# Antibody substitutions against salmonid cystatin-B

The target is cystatin-B, a cysteine protease inhibitor from the salmon family: IMMCGGAAQVKDATPEVQQICDKMKPHAEEKAGKKFDVFTAKTFTTQVVAGTNFFIKVHVGGDEFMHLCVHKTLPHAGGKLELHRVQTPKTHNDPIGFF

The starting design is an antibody Fv: VH: QVQLVQSGAEVKKPGSSVKVSCKASGGDFEYFTIGWVRQAPGQGLEWVGSVSRYFDKTNYARKFQGRVTITADKSSNIAYMELTSLRFEDTAVYYCARVKPGIVTDGGDGSLSEIDVWGQGTTVTVSS VL: QSALTQPPSASGSPGQSVTISCTGTYNDIGRYNYVSWYQQHAGKVPKLMIFEVSKRPSGVPDRFSGSKSGNTASLTVSGLQAEDEADYYCSSPVFGTRTVVFGGGTKLTVL

Co-folded model of the target and the binder:
Amino acid sequence: IMMCGGAAQVKDATPEVQQICDKMKPHAEEKAGKKFDVFTAKTFTTQVVAGTNFFIKVHVGGDEFMHLCVHKTLPHAGGKLELHRVQTPKTHNDPIGFF
Amino acid sequence: QVQLVQSGAEVKKPGSSVKVSCKASGGDFEYFTIGWVRQAPGQGLEWVGSVSRYFDKTNYARKFQGRVTITADKSSNIAYMELTSLRFEDTAVYYCARVKPGIVTDGGDGSLSEIDVWGQGTTVTVSS
Amino acid sequence: QSALTQPPSASGSPGQSVTISCTGTYNDIGRYNYVSWYQQHAGKVPKLMIFEVSKRPSGVPDRFSGSKSGNTASLTVSGLQAEDEADYYCSSPVFGTRTVVFGGGTKLTVL
Repeated sequence: IMMCGGAAQVKDATPEVQQICDKMKPHAEEKAGKKFDVFTAKTFTTQVVAGTNFFIKVHVGGDEFMHLCVHKTLPHAGGKLELHRVQTPKTHNDPIGFF
Repeated sequence: QVQLVQSGAEVKKPGSSVKVSCKASGGDFEYFTIGWVRQAPGQGLEWVGSVSRYFDKTNYARKFQGRVTITADKSSNIAYMELTSLRFEDTAVYYCARVKPGIVTDGGDGSLSEIDVWGQGTTVTVSS
Repeated sequence: QSALTQPPSASGSPGQSVTISCTGTYNDIGRYNYVSWYQQHAGKVPKLMIFEVSKRPSGVPDRFSGSKSGNTASLTVSGLQAEDEADYYCSSPVFGTRTVVFGGGTKLTVL
């Protein structure tokens, strides 16, 4: 039996995804070592684990983007957000995916 | 390029205190977590504690609780480690370090990760 | 605070591979993917060789590699060279604290 888990569906950011980015912005800045005046979610995909991993493409001004891996814990664990990884710099043409 | 430059060597008597400084350059100090690691002669690395100005968080290894104070002055880009009630076994090289965040939560807590920048070390000798 | 367990020494001949182990608990190495490895030559400051279990900083040759399985992390040095002779330390964050714990160190000798 082939394992289920082909290419993730990429979606346009929603207000909920932007709220996740806003909460993670200080942590993303700490990991990147600089401030961002622009921090706008563009696209995202998800991965079901014990909770949900959000992989989010974020515009950070000009032609610069970054990718976030944010884990949201299950509701019974409090639905907490954890910033796991960042990738920077990225370009407009770098598609979001699992990492 | 981030650099950490520490204050010079200290010779202290038992029961006294030492305050080691660590000046950062080449980055945005507000976002740094500055950790302190010591190494006694011929021994391994030992975590002392850390400070993060951005999240207003400090922590200390249990062994040093009550004797160590770690602070950071954003206006000067200097972090400090003060160790009181010095003992002979506190003789060591004390390193300041920039510590990268590991997993962080929406409350600003979480874990630490790697040290990517080390200061040159400050030798503290405790002798009578 | 518990130290991570490393063998006190390791050795190999030039060109060979050496693996150094680092064993902790579920609450450190087992829980997080933030194992780091540091190289320290005598009289020098430590240098980051591996972070996040298996990642190399810029300038670290690919003959240094890292992995983990359960509560044990490993550093492998392949194509061993004389300049690899140094002390090696692993580290991990500890769950429930905002602290880091180090291994006791491994002295790597190149024969």

The site comprises a target helix (Lys23 to Ala32), the following loop (Gly33 to Lys35) and a strand (Leu81 to Val86). At the start, CDR-H1 and CDR-H2 rest on the helix, CDR-H3 spans helix and strand, and CDR-L1 reaches the strand. Numbering is sequential along each chain; binder residues are marked VH or VL, and unmarked residues are the target's.

All structures and binding effects here are computed rather than measured, and may be mistaken. Each mutant is made from, and compared with, the best so far, called the working design.

## 1. VH D106F

Is VH D106F predicted to improve on the working design?

No, it is a step backward. VH Asp106, in CDR-H3, lies against Lys23 and Leu81 and forms a backbone-to-backbone hydrogen bond with Leu81. The mutant cannot be placed reliably, so its contacts are unknown. An aromatic ring may suit the neighborhood of a lysine less well than an acid does.

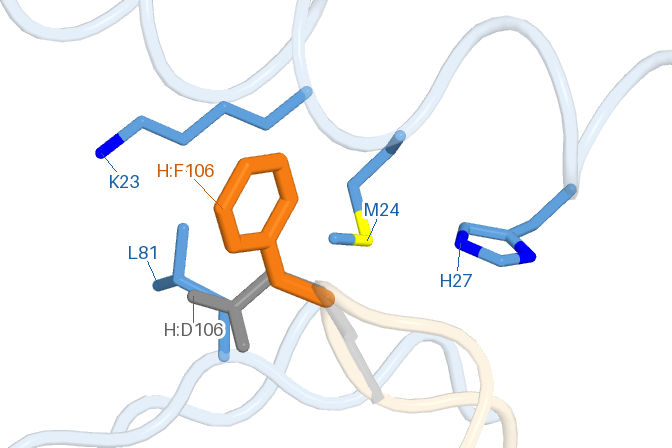
VH D106F with Lys23, Met24, His27 and Leu81, showing the old side chain in gray, the new in orange and target residues in blue. In every panel, a dashed line is a polar contact in that particular model; the discussion ignores those that don't recur across predictions.

## 2. VH G102R

Does VH G102R give better predicted affinity than the working design has?

No, poorer. VH Gly102, in CDR-H3, hydrogen-bonds to Lys31 through its backbone. With arginine, no dependable pose emerges. A long, positive side chain could crowd and repel that lysine.

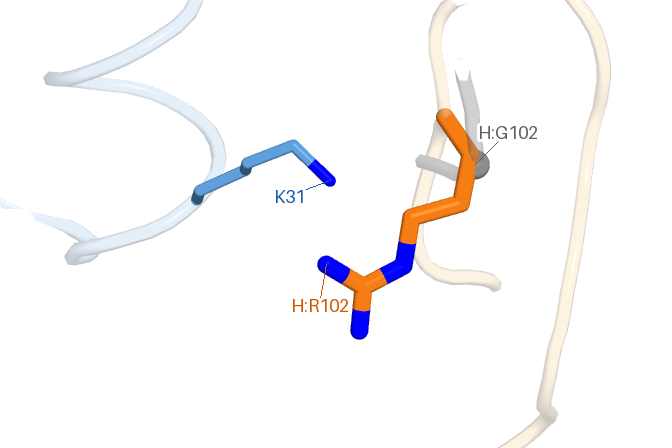
VH G102R with Lys31, laid onto the earlier design's pose.

## 3. VH Y54F

Briefly, what is VH Y54F expected to do to binding?

Impair it. VH Tyr54, in CDR-H2, rests on Pro26, and the mutant's position on the target is uncertain. Phenylalanine lacks only the hydroxyl, which suggests that a polar tip matters, although the ring's contact with Pro26 does not show why.

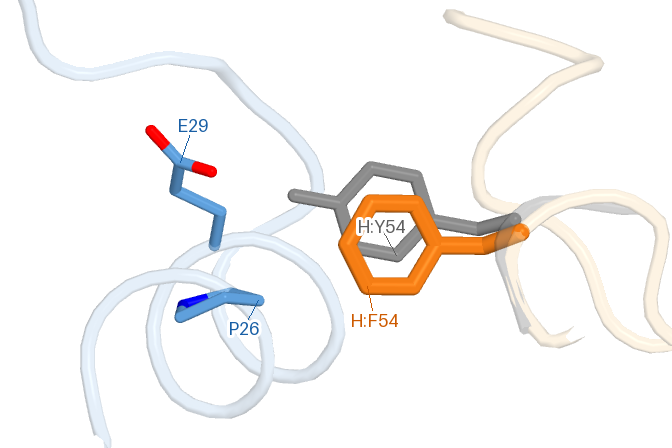
VH Y54F with Pro26 and Glu29, laid onto the earlier design's pose.

## 4. VH G102P/G108W

Before it goes on an order sheet, is VH G102P/G108W predicted to hurt binding?

Yes, predicted binding suffers. In CDR-H3, VH Gly102 makes its backbone bond to Lys31, while VH Gly108 grazes His27. The mutant has no trustworthy pose. Proline restricts the backbone and tryptophan adds bulk, but their effects cannot be separated.

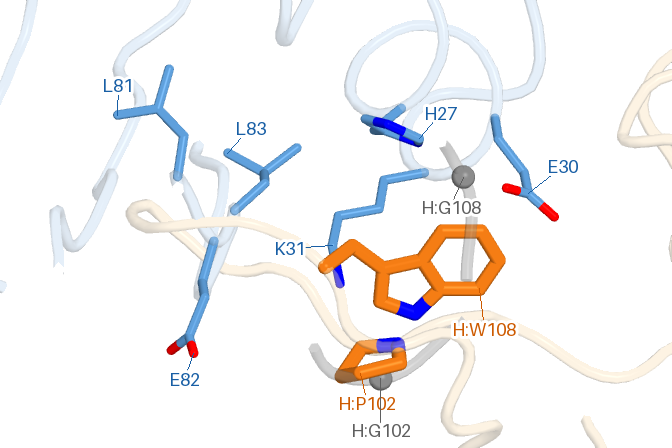
VH G102P/G108W with His27, Glu30, Lys31 and Leu81 to Leu83, laid onto the earlier design's pose.

## 5. VH S52P

Is VH S52P expected to be an improvement on the working design?

No, it falls behind. VH Ser52 only brushes Glu30, and the mutant's docking is unresolved. So faint a contact explains little; proline may instead distort CDR-H2, whose neighboring residues sit on the helix.

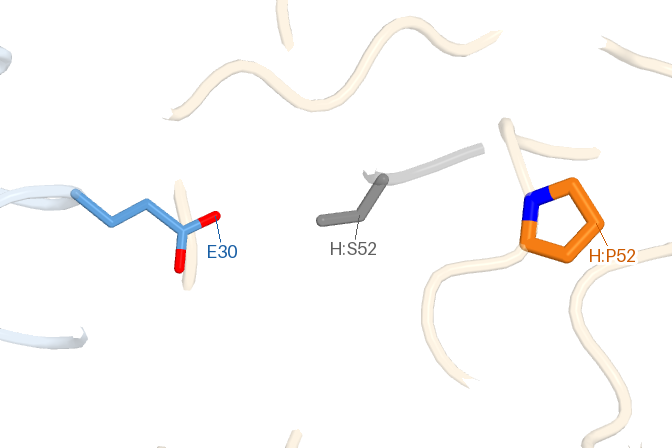
VH S52P with Glu30, laid onto the earlier design's pose.

## 6. VH T105R

Does VH T105R raise the modelled affinity?

No, it lowers it. The backbone of VH Thr105 hydrogen-bonds to His27, in the middle of the CDR-H3 contact stretch. The arginine mutant finds no convincing pose, perhaps because its long, charged side chain disturbs how the loop lies.

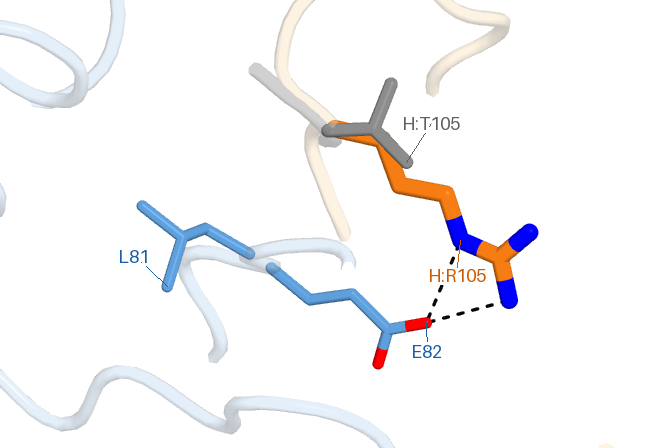
VH T105R with Leu81 and Glu82.

## 7. VH Y31I

In short, how does VH Y31I affect predicted binding?

It improves it, and this mutant becomes the working design. VH Tyr31, in CDR-H1, lies against Glu29, Glu30 and Lys35. Isoleucine keeps Glu29 and Lys35, leaves Glu30, and adds Gly33 and Lys34. Elsewhere, VH Asp28 settles against Lys35 and VL Tyr34 gains a hydrogen bond to Lys31. A compact, branched side chain seems to fit the loop at the helix's end better than a broad ring.

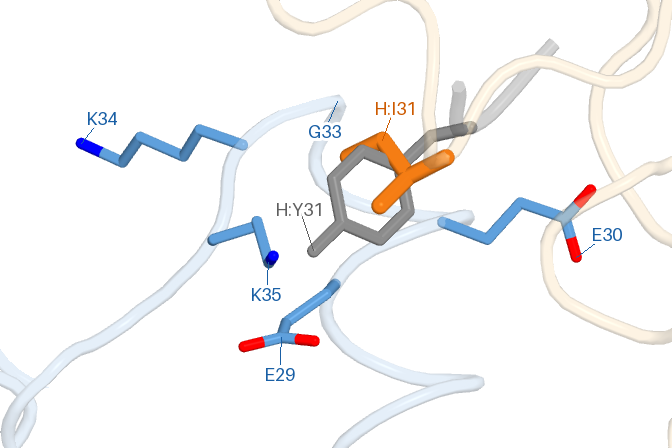
VH Y31I with Glu29, Glu30, Gly33, Lys34 and Lys35.

## 8. VH D106E/VL Y32E

Would VH D106E/VL Y32E be expected to harm binding?

No, it is predicted to help greatly, and both substitutions are carried forward. In the working design, VH Asp106 touches Leu81 and pairs with its backbone. Glutamate instead lies against Lys23, and its backbone hydrogen-bonds to His27. The extra methylene may bring the acid within easier reach of the lysine. VL position 32, in CDR-L1, makes no lasting target contact before or after, but neither substitution is tested alone, so the gain belongs to the pair.

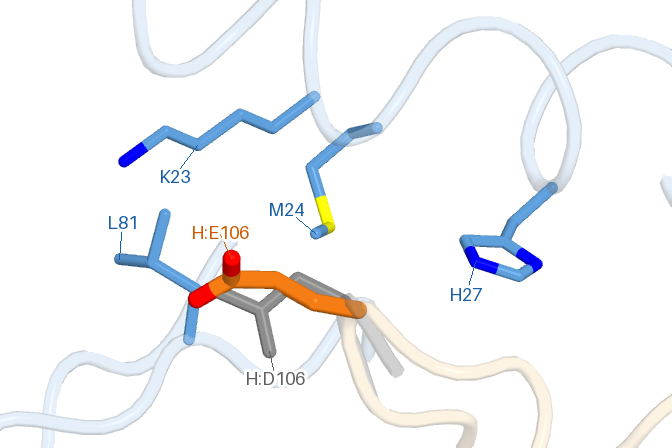
VH D106E with Lys23, Met24, His27 and Leu81.

## 9. VH G102W

Is VH G102W predicted to outdo the working design?

No, it is a long step backward. The backbone bond from VH Gly102 to Lys31 disappears, and tryptophan merely skims Lys31 and Leu83. VL Tyr34 also loses its bond to Lys31. Together with the arginine mutant, this suggests too little room for a large side chain.

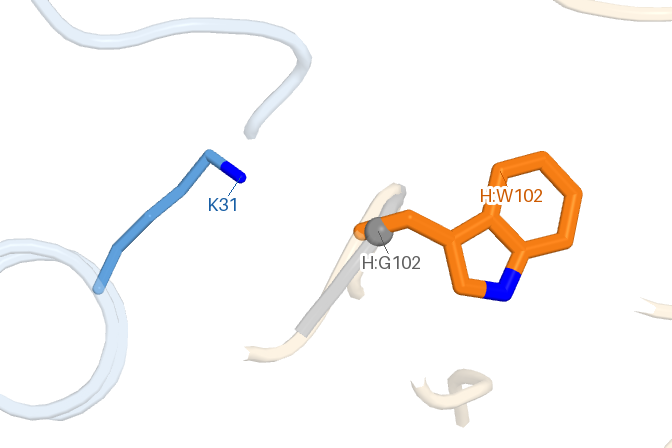
VH G102W with Lys31.

## 10. VH I103E

Does VH I103E give the binder better computed affinity?

No, much poorer. VH Ile103, in CDR-H3, covers Glu82 and His84 on the strand. Glutamate gives up that packing and puts a negative charge near Glu82, where repulsion is likely. Three other contacts vanish: VH Tyr54 with Lys35, VH Glu106 with Lys23, and VL Tyr34 with Lys31.

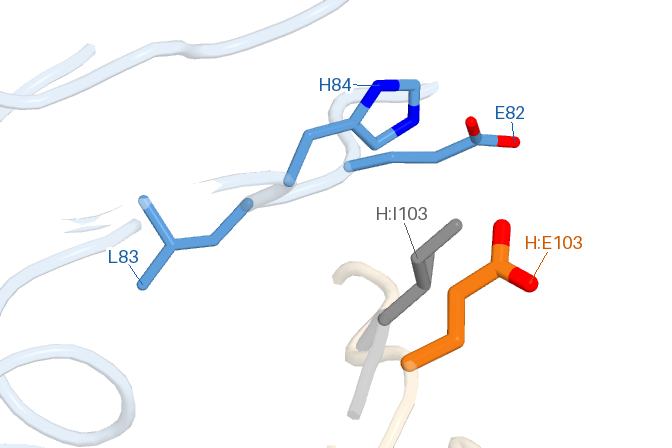
VH I103E with Glu82, Leu83 and His84.

## 11. VH I103N

Briefly, what is the prediction for VH I103N and binding?

It impairs binding, though less than glutamate does. Asparagine keeps the contact with His84 but loses Glu82, and the bond from VL Tyr34 to Lys31 breaks again. Since a neutral polar residue also falls short, isoleucine's nonpolar surface probably matters in its own right.

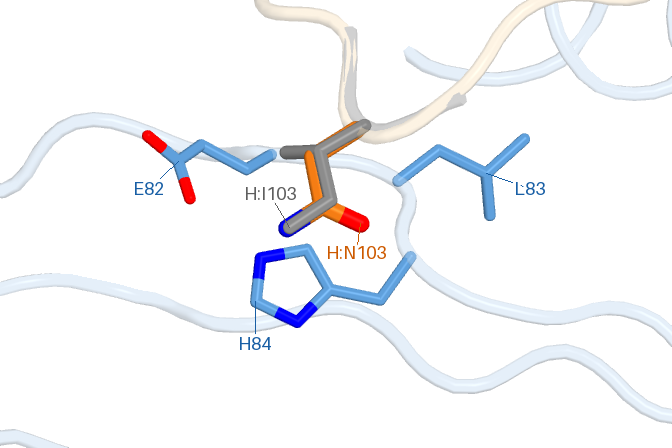
VH I103N with Glu82, Leu83 and His84.

## 12. VH I31K

Before anyone orders VH I31K, is it predicted to hurt binding?

Yes, severely. Lysine trades the packing of VH Ile31 on Gly33, Lys34 and Lys35 for a salt bridge with Glu29. VH Glu30 loses its salt bridge to Lys35, and VH Tyr54 loses both its hydrogen bond to Glu29 and its contact with Lys35. One new charge pair apparently cannot repay these losses, and the nearby target lysines may repel the newcomer.

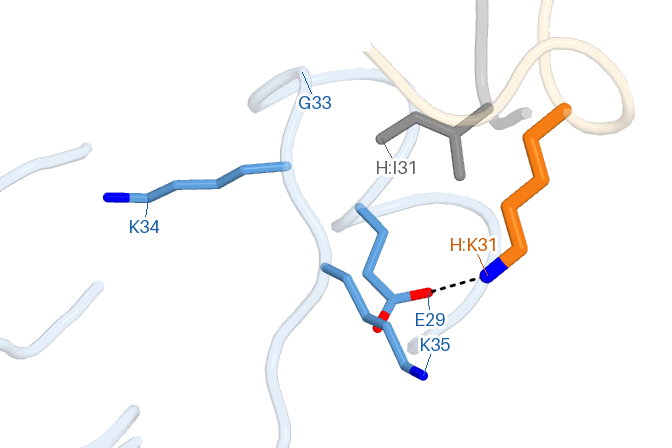
VH I31K with Glu29, Gly33, Lys34 and Lys35.

## 13. VH Y54R

Is VH Y54R predicted to be an improvement on the working design?

Yes, and it becomes the new working design. VH Tyr54 touches Pro26 and Lys35 and hydrogen-bonds to Glu29. Arginine leaves Lys35 but stays on Pro26, adds a hydrogen bond to that proline's backbone, and forms a salt bridge with Glu29. VH Asp28 gains a salt bridge to Lys35, while VH Phe55 loses contact with Glu30. Arginine seems to offer both a stem for packing and the polar tip that phenylalanine lacks.

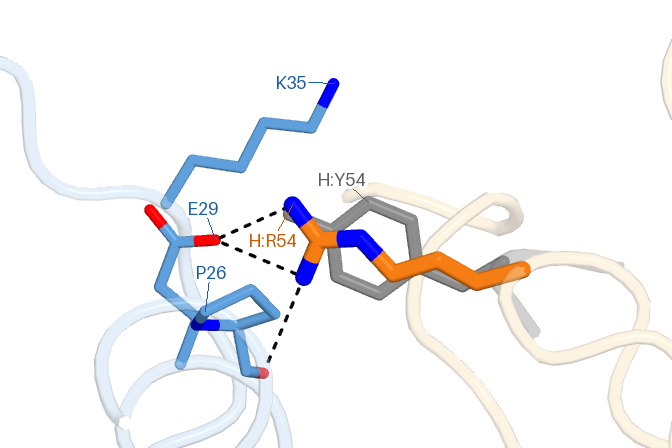
VH Y54R with Pro26, Glu29 and Lys35.

## 14. VH G108L

Does VH G108L bring better predicted affinity?

No, poorer. Leucine, like glycine, scarcely reaches His27. However, VH Glu106 gives up Lys23 and its backbone bond to His27, instead lying on Leu81 and bonding to its backbone, while VH Glu30 gains contact with Lys35. The added bulk may shift CDR-H3 into a less favorable arrangement.

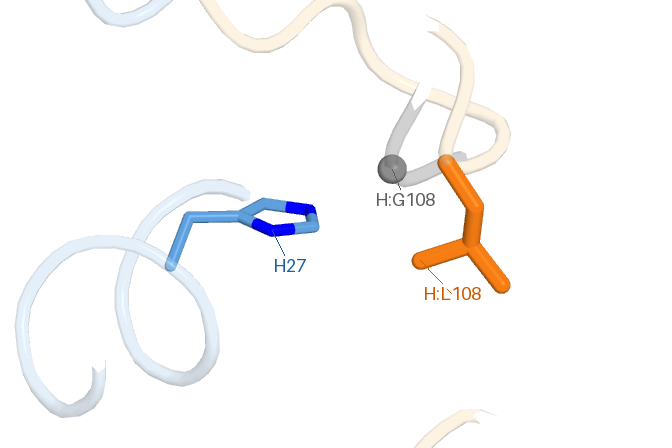
VH G108L with His27.

## 15. VL Y34W

What does VL Y34W do to modelled binding?

It has no clear effect, so the working design stands. VL Tyr34, in CDR-L1, hydrogen-bonds to Lys31 and to the backbone of His84. Tryptophan makes neither bond and only brushes Lys31, His84 and Arg85. The contacts do not explain why this costs so little.

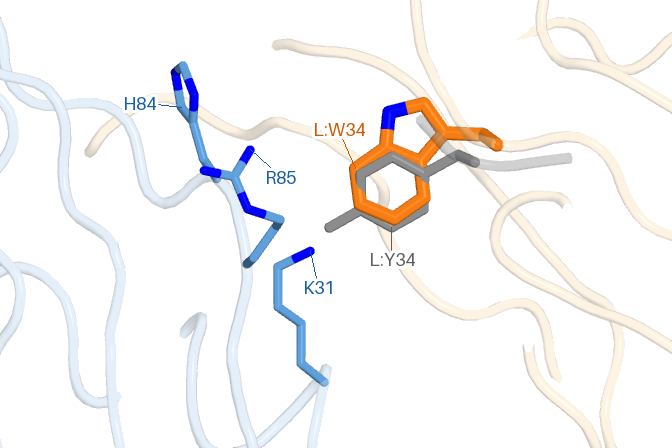
VL Y34W with Lys31, His84 and Arg85.

## 16. VH T105S

If VH T105S goes on the order sheet, is binding expected to suffer?

No, it is essentially neutral, and threonine stays. Serine preserves the backbone hydrogen bond to His27. Threonine's methyl group appears dispensable, with either small residue tolerated where arginine is not.

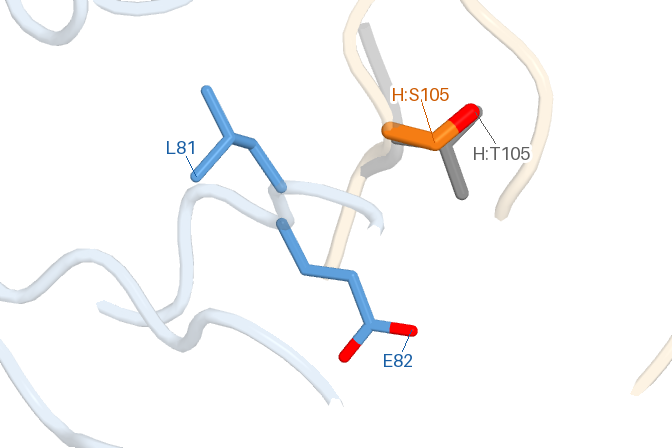
VH T105S with Leu81 and Glu82.

## 17. VH G102S

Is VH G102S predicted to better the working design?

No, the two are roughly equal, and glycine stays. Serine retains the backbone hydrogen bond to Lys31. It is presumably small enough for a space that arginine and tryptophan overfill.

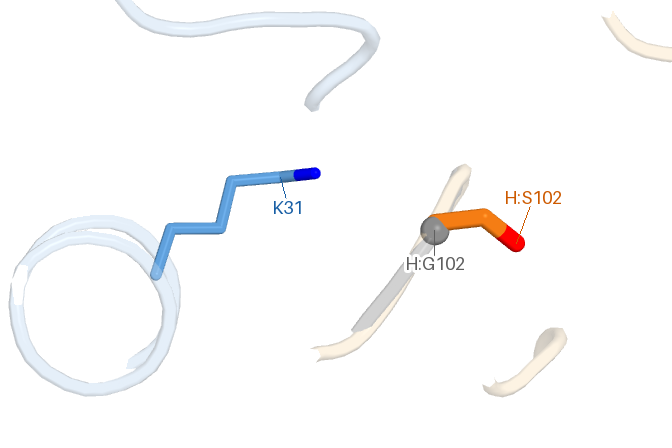
VH G102S with Lys31.

## 18. VH G107R

Does VH G107R give better computed affinity than the working design has?

No, about equal, and it is not kept. Glycine and arginine at this CDR-H3 position both make only glancing contact with His27. The new side chain probably points toward solvent.

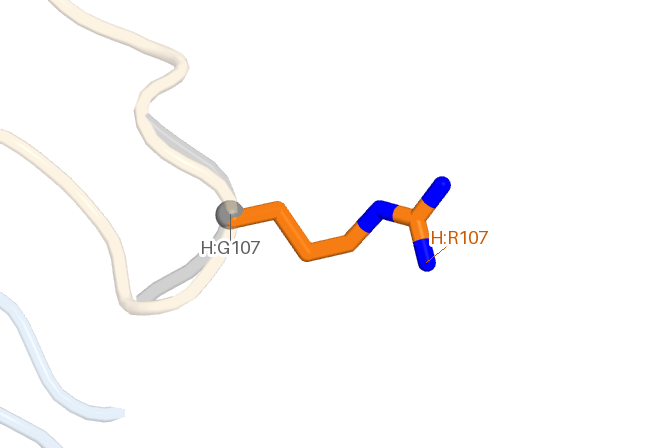
VH G107R, with no target residue close enough to be drawn.

## The best design and what the target favors

The best design overall is mutant 13, which carries VH Y31I/Y54R/D106E and VL Y32E. Its interface is modelled with confidence, and it is predicted to bind far better than the start.

Its sequence is: VH: QVQLVQSGAEVKKPGSSVKVSCKASGGDFEIFTIGWVRQAPGQGLEWVGSVSRRFDKTNYARKFQGRVTITADKSSNIAYMELTSLRFEDTAVYYCARVKPGIVTEGGDGSLSEIDVWGQGTTVTVSS VL: QSALTQPPSASGSPGQSVTISCTGTYNDIGRENYVSWYQQHAGKVPKLMIFEVSKRPSGVPDRFSGSKSGNTASLTVSGLQAEDEADYYCSSPVFGTRTVVFGGGTKLTVL

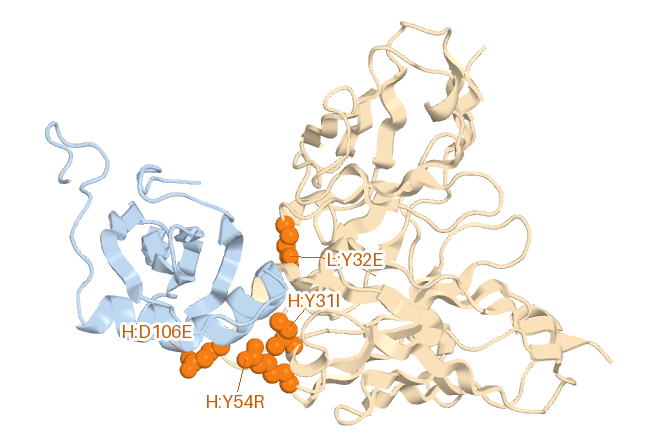
The whole final complex, with the target in pale blue, the binder in pale orange and side chains that differ from the start as orange spheres.

The predictions favor a CDR-H3 that grips helix and strand largely through its backbone: VH Pro101 and VH Gly102 bond to Lys31, VH Thr105 and VH Glu106 to His27, VH Val104 to Leu83, and VH Glu106, in the final model, also to Leu81. They favor small residues at VH 102 and VH 105, and nonpolar isoleucine at VH 103 over Glu82 and His84. Glutamate at VH 106, beside Lys23, is supported only jointly with VL Glu32.

Along the helix and loop, the models prefer a compact hydrophobic residue at VH 31, and arginine at VH 54 for Pro26 and Glu29. In support, VH Asp28 and VH Glu30 pair with Lys35, VH Thr33 bonds to Glu30, VH Phe55 covers Pro26 and His27, and VH Lys100 engages Lys31. VL 34 accepts tyrosine or tryptophan, and VH 107 tolerates arginine.

The predictions argue against large residues at VH 102, VH 105 and VH 108, phenylalanine at VH 54 or VH 106, and proline at VH 52. They disfavor polar replacements at VH 103, especially an acid facing Glu82, and lysine at VH 31, where a salt bridge comes at the expense of the surrounding contacts.